The target is a DNA N-6-adenine-methyltransferase (Dam) from a marine sediment metagenome, possibly just one domain of the enzyme. The binder is a nanobody, numbered sequentially along its chain.

Target sequence: MNTEWETPDYIFEPLQKEFDLDLDVCASHENAKLPNYFTKEDDGLVQHWGSHRVWCNPPYGRGLIEPWVRKAYRRPVYTLTVILLPAWTDRRWFHRYVWDGECPQSGIRVRLLEGRPRFLENGVPSKNTGTFGSMVVIFGA

Starting nanobody: QVQLQESGGGLVQAGGSLRLSCAASGSLSSNRRYGWYRQAPGKQREFVAISSLLNIYYAGSVKGRFTISRDNAKNTVYLQMNSLEPEDTAVYYCNVMDYTDRYWGQGTQVTVSA

A model of the two together, with the target as the first chain:
Amino acid sequence: MNTEWETPDYIFEPLQKEFDLDLDVCASHENAKLPNYFTKEDDGLVQHWGSHRVWCNPPYGRGLIEPWVRKAYRRPVYTLTVILLPAWTDRRWFHRYVWDGECPQSGIRVRLLEGRPRFLENGVPSKNTGTFGSMVVIFGA
Amino acid sequence: QVQLQESGGGLVQAGGSLRLSCAASGSLSSNRRYGWYRQAPGKQREFVAISSLLNIYYAGSVKGRFTISRDNAKNTVYLQMNSLEPEDTAVYYCNVMDYTDRYWGQGTQVTVSA
């Protein structure tokens, strides 16, 4: 199964405009959503995100989400990070880094998306996605 | 609207050099990404070289032989191709990404004879 799906434009473009996103930390040369990006070979987890306004669509495979959520959570001063995540509110990373009992943790916003988006594979909606709900989690201000 | 015009392609003997240019007309942001891609007959289009503000990338097959450079004042990107091999024969395409917009040129043929 491919764990590196591309975000559909109808999800990404409004967020880019709203937050003025300028760095895509989980990209390939083919699927980057922004002119400035890190690839798998660059490894966005070891890069400085600085004062960038970050877009992150991490890989969803086993054990792959949490490091990205943790990095966004431990953000440098002035970093804004917008992460597209599956709405798996049962997972430990959600309660550790995103949620505080009844609401998001301080400095974190959660937007639950209606429907089940189909992510792109080779530029077209994938038949292998669209089976789970999604949320946009915003770290910082 | 941005339009791209490639130039500098042609026929060259193996071991030779070519320099491709791609001039963009229209307005581009300072954070633009330039790219060169190529497509050989019967093959998929493949990445050759990319220049963003943060990084320069090369495909493994061209690393050390090709150099991408840019002149932002002229809205132009270049690809210096040295030590050319017959396997480099392809149509080479210029690509620009500005915000979420992507632009492609028409392509320029590069043919490397043995």
């Amino acid at each position: 199964m491919n764990t590196e799906w591309e975000t559909p434009d109808y999800i990404f473009e409004p967020l880019q405009k709203e937050f003025d996103l300028d760095l895509d930390v989980c990209a390939s040369h083919e699927n980057a959503k922004l002119p400035n990006y890190f690839t798998k070979e660059d490894d966005g987890l070891v890069q400085h995100w600085g004062s960038h306004r970050v877009w992150c669509n991490p890989p969803y495979g086993r054990g792959l989400i949490e490091p990205w959520v943790r990095k966004a959570y431990r953000r440098p001063v002035y970093t804004l990070t917008v992460i597209l995540l599956p709405a798996w509110t049962d997972r430990r990373w959600f309660h550790r880094y995103v949620w505080d009992g009844e609401c998001p943790q301080s400095g974190i916003r959660v937007r639950l998306l209606e429907g089940r988006p189909r992510f792109l594979e080779n530029g077209v909606p994938s038949k292998n996605t669209g089976t789970f709900g999604s949320m946009v989690v915003i770290f910082g201000a | 609207q941005v339009q791209l015009q490639e130039s500098g392609g042609g026929l060259v003997q193996a071991g030779g050099s070519l320099r491709l240019s791609c001039a963009a007309s229209g307005s581009l942001s300072s954070n633009r990404r330039y790219g060169w891609y190529r497509q050989a007959p019967g093959k998929q289009r493949e990445f050759v070289a990319i220049s963003s503000l943060l990084n320069i990338y090369y495909a493994g097959s061209v690393k050390g032989r090709f150099t991408i450079s840019r002149d932002n004042a002229k809205n132009t990107v270049y690809l210096q191709m040295n030590s050319l091999e017959p396997e480099d024969t392809a149509v080479y395409y210029c690509n620009v990404m500005d915000y979420t917009d992507r632009y492609w040129g028409q392509g320029t043929q590069v043919t490397v004879s043995a």

The site lies mostly in target loops: Leu23, the stretch from His29 to Thr39, and Asp42. The target's helical Phe12 and Gln16 complete it. All structures and effects on binding described here come from computation, not measurement.

## Variant 1: R102K

Problem. What does R102K, in the binder's CDR3, do to the starting design?

Solution. The change is computed to be about neutral. Arg102 hydrogen-bonds to the backbone of target Ala32, whereas lysine only grazes Ala32 and Glu6. Binder Asn31 gains a hydrogen bond to target Asn36, which may compensate. The starting design remains the running best.

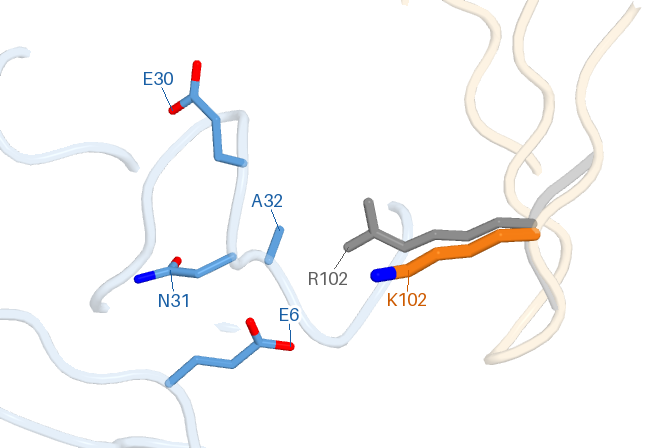
R102K near target Glu6, Glu30, Asn31 and Ala32, with the old side chain gray, the new one orange and target residues blue. The close-ups each come from a single predicted structure, whose polar contacts are dashed; the text follows the consensus of the predictions, so the two can differ.

## Variant 2: Y57M

Problem. How does Y57M fare in CDR2?

Solution. It is computed to be strongly unfavorable. Binder Tyr57 lies against target His29, Tyr37, Thr39 and Asp42, and hydrogen-bonds to Asp42 and the Tyr37 backbone. Methionine yields no reliable placement of the binder, plausibly because it lacks both ring and hydroxyl.

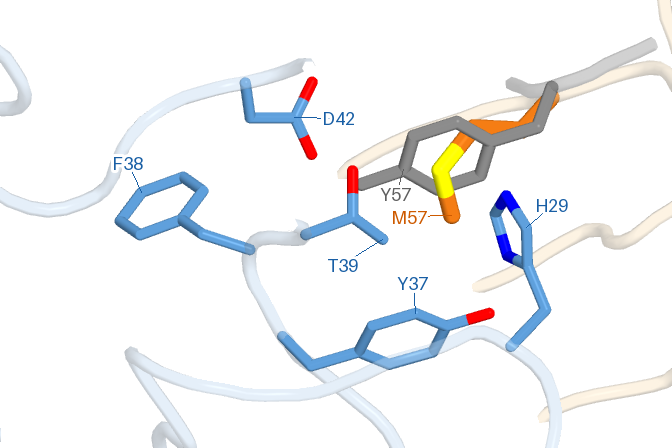
Y57M beside target His29, Tyr37, Thr39 and Asp42.

## Variant 3: N55L and R102L

Problem. What follows from N55L in CDR2 together with R102L in CDR3?

Solution. The pair is computed to be unfavorable. Asn55 only skims the target, while Leu55 rests on target Phe38. Leu102 loses the bond to Ala32 and has no lasting contact. Elsewhere, binder Tyr37 bonds to the target's His29 backbone and binder Thr100 meets target Gln16. Lys102 lost the Ala32 bond without penalty, so the contacts leave this decline unexplained.

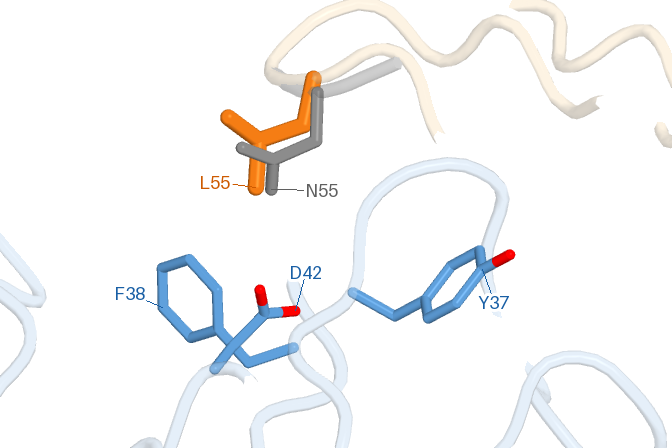
N55L near target Tyr37, Phe38 and Asp42.

## Variant 4: Y57H

Problem. What happens with Y57H, which puts a different ring in CDR2?

Solution. The computed effect is strongly unfavorable, and the binding pose becomes uncertain. Histidine is aromatic and can hydrogen-bond, but it is probably too short to reproduce tyrosine's bonds to target Asp42 and the Tyr37 backbone.

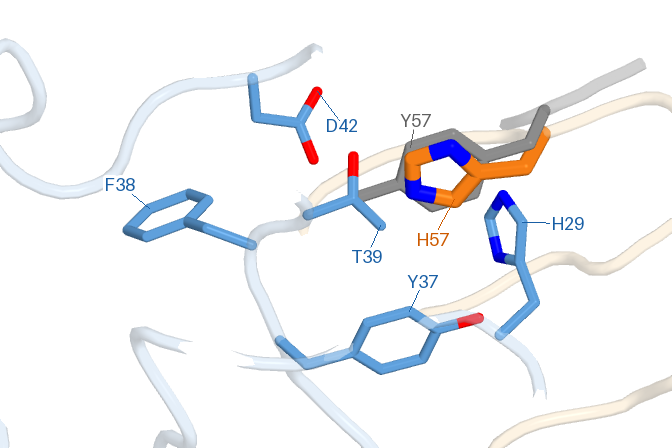
Y57H with target His29, Tyr37, Thr39 and Asp42.

## Variant 5: L54I and Y99N

Problem. How do L54I in CDR2 and Y99N in CDR3 fare together?

Solution. They are computed to be favorable, and both carry forward in the new running best. Ile54 keeps leucine's contact with target Asn36 and adds Phe38, a natural partner for a hydrophobic side chain. Position 99 touches the target only lightly, before and after. Binder Asn31 now leans on target Pro35 and hydrogen-bonds to Asn36, which binder Leu53 also presses against. A closer fit along this loop may explain the gain, but neither change can be credited alone.

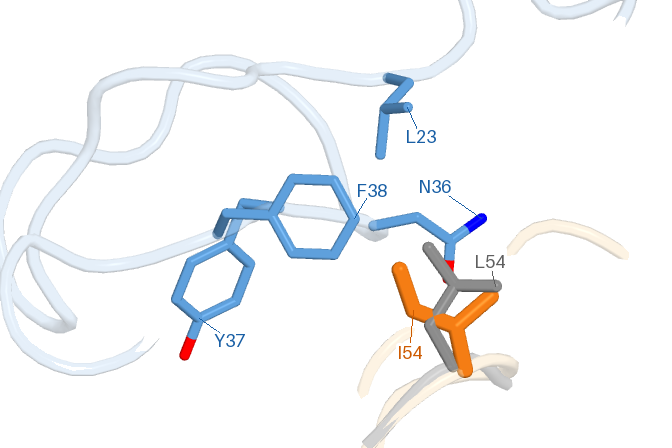
L54I among target Leu23, Asn36, Tyr37 and Phe38.

## Variant 6: L53R and T100S

Problem. What is the effect of adding L53R in CDR2 and T100S in CDR3?

Solution. This variant is computed to be unfavorable. Arg53 keeps the backbone hydrogen bond to target Asn36 but loses leucine's packing there. Thr100 sits against target Phe12 and Gln16, which serine, a methyl group smaller, only brushes. Binder Asn31 also lets go of Pro35 and Asn36, and binder Arg33 of target Tyr37. Either change could be responsible.

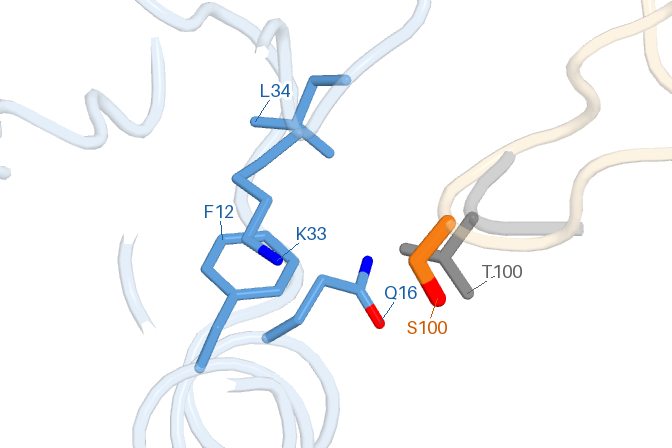
T100S near target Phe12, Gln16, Lys33 and Leu34.

## Variant 7: L53N

Problem. What does L53N do by itself in CDR2?

Solution. It is computed to be favorable and joins L54I and Y99N in the running best. Asn53 retains the backbone hydrogen bond to target Asn36 and gives up leucine's packing. That packing is evidently dispensable, though the contacts do not explain the improvement.

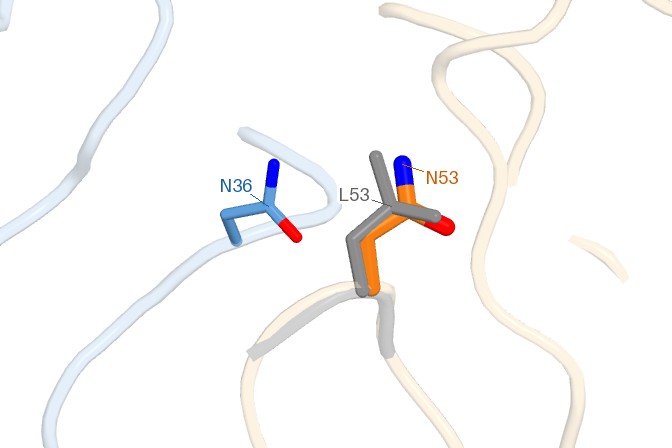
L53N next to target Asn36.

## Variant 8: N53D and Y57L

Problem. How does CDR2 respond to N53D with Y57L?

Solution. The combination is computed to be highly unfavorable, with no dependable pose. Leucine cannot make Tyr57's side-chain hydrogen bonds, a likely cause given the earlier single replacements. The effect of a negative charge at 53, near target Asn36, cannot be separated out.

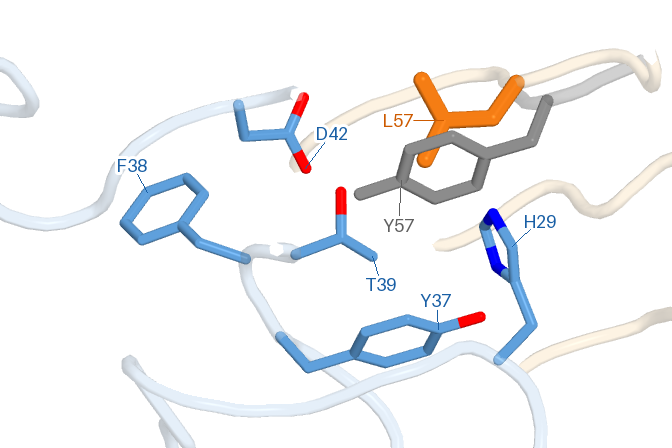
Y57L beside target His29, Tyr37, Thr39 and Asp42.

## Variant 9: S52K

Problem. What comes of S52K in CDR2?

Solution. Its computed effect is strongly unfavorable. Ser52 makes only glancing contact with target Pro35 and Asn36, yet with lysine the binder cannot be placed reliably. There may be too little room for a long, charged side chain.

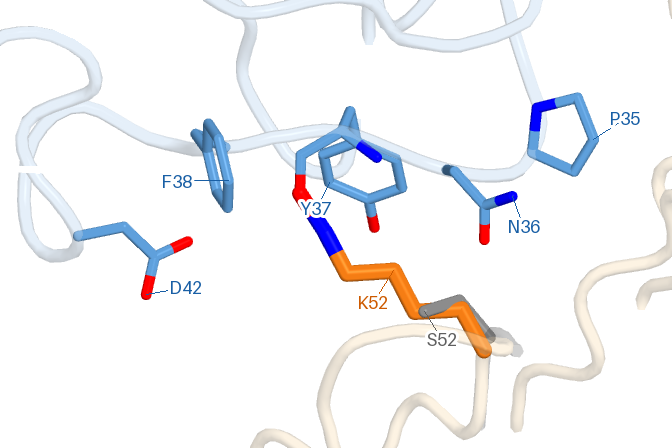
S52K near target Pro35, Asn36, Tyr37 and Phe38.

## Variant 10: N55D and Y57R

Problem. How do the oppositely charged CDR2 changes N55D and Y57R fare?

Solution. Together they are computed to be very unfavorable, leaving the pose unresolved. Arginine could in principle pair with target Asp42, but it removes the tyrosine ring. Asn55 lies near that same Asp42, so aspartate might add repulsion.

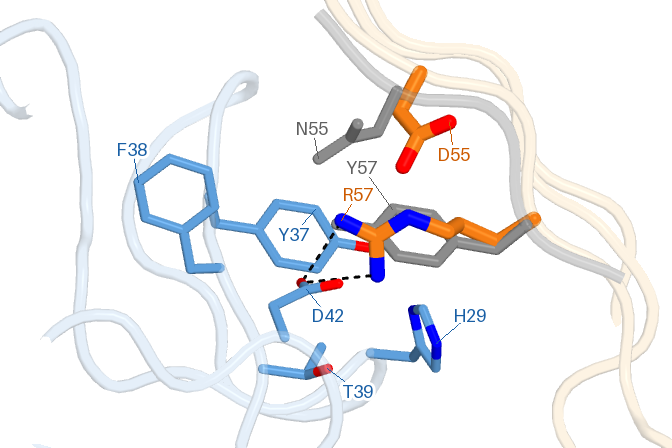
Y57R and N55D with target His29, Tyr37, Phe38, Thr39 and Asp42.

## Variant 11: Y57K and R102K

Problem. What results from Y57K in CDR2 plus R102K in CDR3?

Solution. The result is computed to be strongly unfavorable. Lys57 forms a salt bridge with target Asp42 and still contacts His29, but loses Tyr37 and Thr39. Lys102 only grazes Ala32. Binder Arg33 and Tyr37 gain hydrogen bonds, to target Tyr37 and the His29 backbone respectively, while binder Met97 leaves target Lys33. Since R102K was about neutral in the starting design, Y57K is the likelier cause: a salt bridge seems a poor substitute for tyrosine's fit.

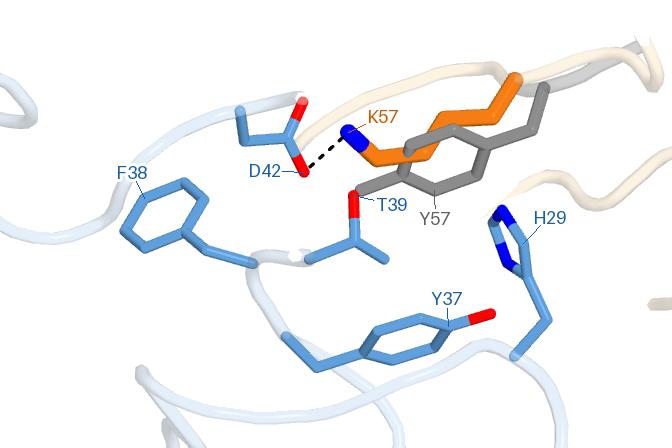
Y57K near target His29, Tyr37, Thr39 and Asp42.

## Variant 12: I50Y

Problem. What does I50Y do at the start of CDR2?

Solution. It is computed to be highly unfavorable, and no trustworthy pose emerges. Ile50 rests against target His29, as do binder Phe47 and Tyr57. Another large ring probably overcrowds this spot.

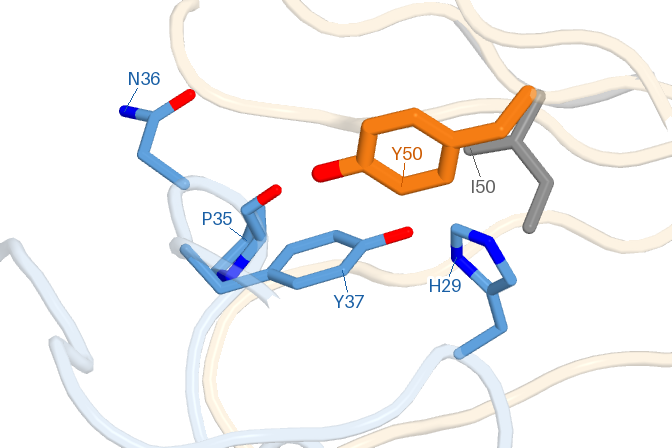
I50Y laid onto the earlier design's pose, with target His29, Pro35, Asn36 and Tyr37.

## Variant 13: S52N and Y57H

Problem. How does Y57H behave alongside S52N in CDR2?

Solution. This pairing is computed to be strongly unfavorable. Asn52 contacts target Pro35 more closely than serine does and hydrogen-bonds to its backbone, but His57 keeps only the His29 contact. Binder Tyr37 gains a bond to the His29 backbone, and binder Met97 loses target Lys33. The new contacts apparently cannot make up for losing Tyr57.

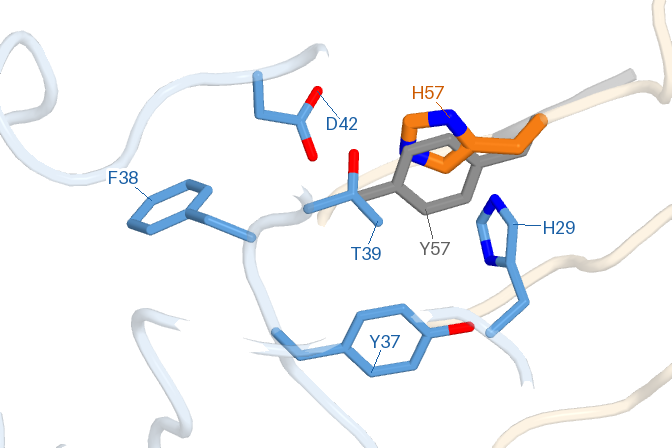
Y57H beside target His29, Tyr37, Thr39 and Asp42.

## Variant 14: R32F

Problem. What is the effect of R32F in CDR1?

Solution. The computed effect is about neutral, so the change is not kept. Arginine and phenylalanine both just skim target Pro35, which may explain the tolerance. Binder Arg33 loses its bond to the target's His29 backbone and Ile50 loses its His29 contact, without evident cost.

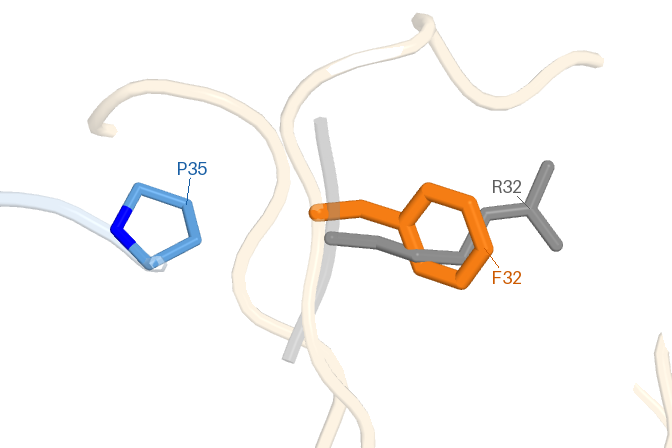
R32F next to target Pro35.

## Variant 15: N53R and Y57F

Problem. What happens when CDR2 takes N53R and Y57F?

Solution. The variant is computed to be very unfavorable, and its pose is uncertain. Phenylalanine keeps the ring but lacks the hydroxyl, suggesting that Tyr57's hydrogen bonding matters. However, Arg53 also appeared in an earlier unfavorable pair and may contribute.

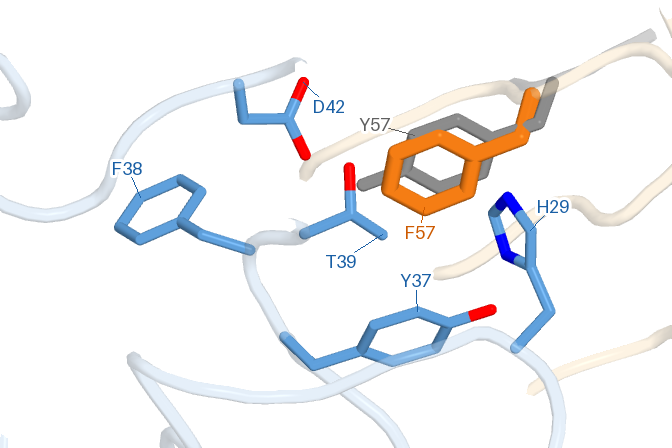
Y57F with target His29, Tyr37, Thr39 and Asp42.

## Variant 16: S52R and Y57F

Problem. How does Y57F fare with S52R as its CDR2 partner?

Solution. These changes are computed to be strongly unfavorable, with no settled placement. Arg52 may crowd target Pro35 and Asn36, as suspected for lysine, while Phe57 cannot hydrogen-bond to Asp42. Either might suffice, so the hydroxyl's own contribution stays uncertain.

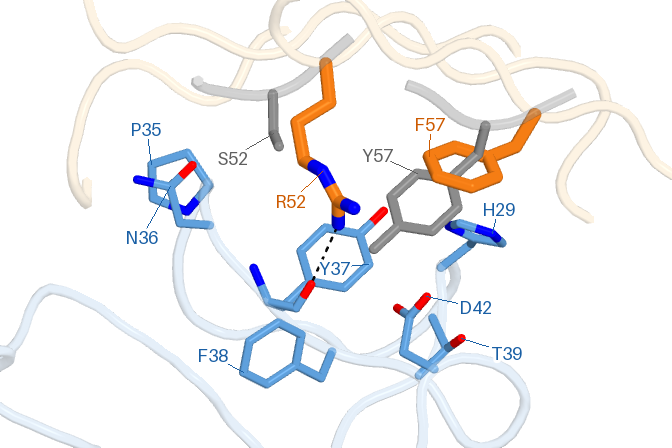
Y57F and S52R among target His29, Pro35, Asn36, Tyr37, Thr39 and Asp42.

## Variant 17: T100G

Problem. What does T100G do in CDR3?

Solution. Glycine is computed to be unfavorable. It loses threonine's contacts with target Phe12 and Gln16 and only brushes Lys33. Together with the serine variant, this suggests that threonine's bulk is useful against the helix.

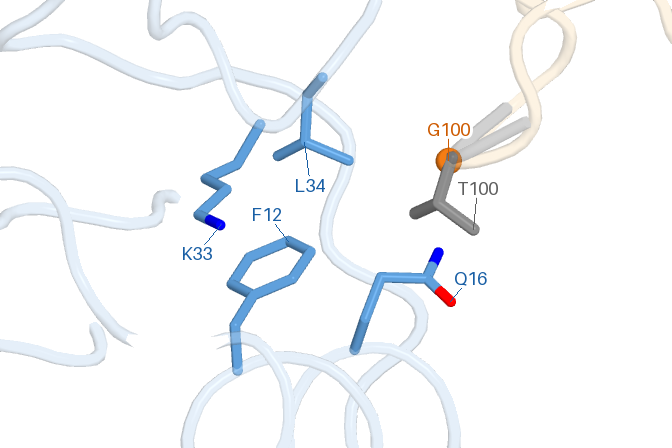
T100G near target Phe12, Gln16, Lys33 and Leu34.

## Variant 18: Y57N and T100W

Problem. What follows from Y57N in CDR2 with T100W in CDR3?

Solution. The pair is computed to be highly unfavorable and gives no reliable pose. Asparagine is polar but probably too small to span target His29, Tyr37, Thr39 and Asp42. Tryptophan might crowd Phe12 and Gln16, but its own effect is unknown.

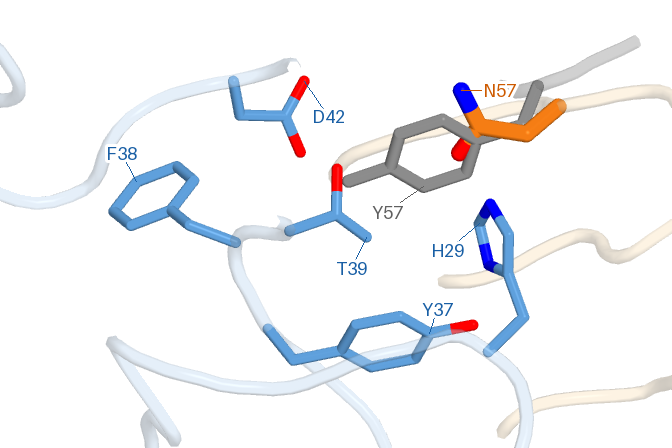
Y57N beside target His29, Tyr37, Thr39 and Asp42.

## What the target wants from a binder

The best design overall is variant 7, carrying L53N, L54I and Y99N. It is computed to be far more favorable than the start, and its predicted interface is moderately confident.

Final nanobody: QVQLQESGGGLVQAGGSLRLSCAASGSLSSNRRYGWYRQAPGKQREFVAISSNINIYYAGSVKGRFTISRDNAKNTVYLQMNSLEPEDTAVYYCNVMDNTDRYWGQGTQVTVSA

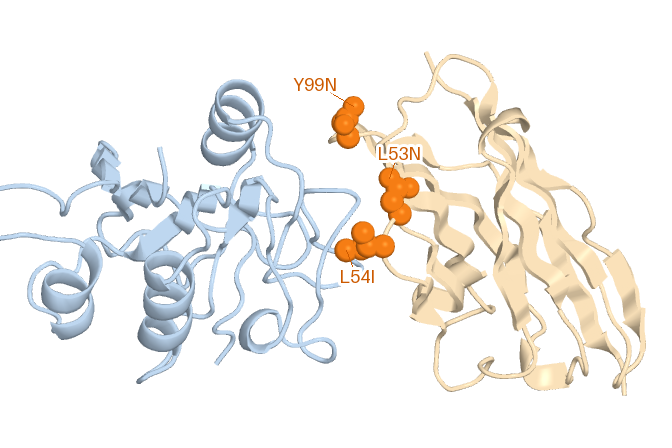
The final complex, with the target pale blue, the binder pale orange and side chains that differ from the start as orange spheres.

Above all, the predictions favor tyrosine at binder position 57, lying against target His29, Tyr37 and Thr39 and hydrogen-bonding to Asp42 and the Tyr37 backbone. Every variant that replaces it is computed to be strongly unfavorable. They also favor compact Ile50 against His29, asparagine over leucine at 53 beside Asn36, and threonine at 100 against Phe12 and Gln16. Hydrophobic Ile54 on Phe38 is favored too, though tested only together with Asn99.

Binder Asn31, Arg33, Phe47 and Met97 complete the modelled grip on the target loop, but are never varied. Binder position 32 tolerates phenylalanine, and 102 tolerates lysine. The predictions argue against replacing Tyr57, even for a salt bridge, and against a large ring at 50, a long basic side chain at 52, or stripping the side chain from 100.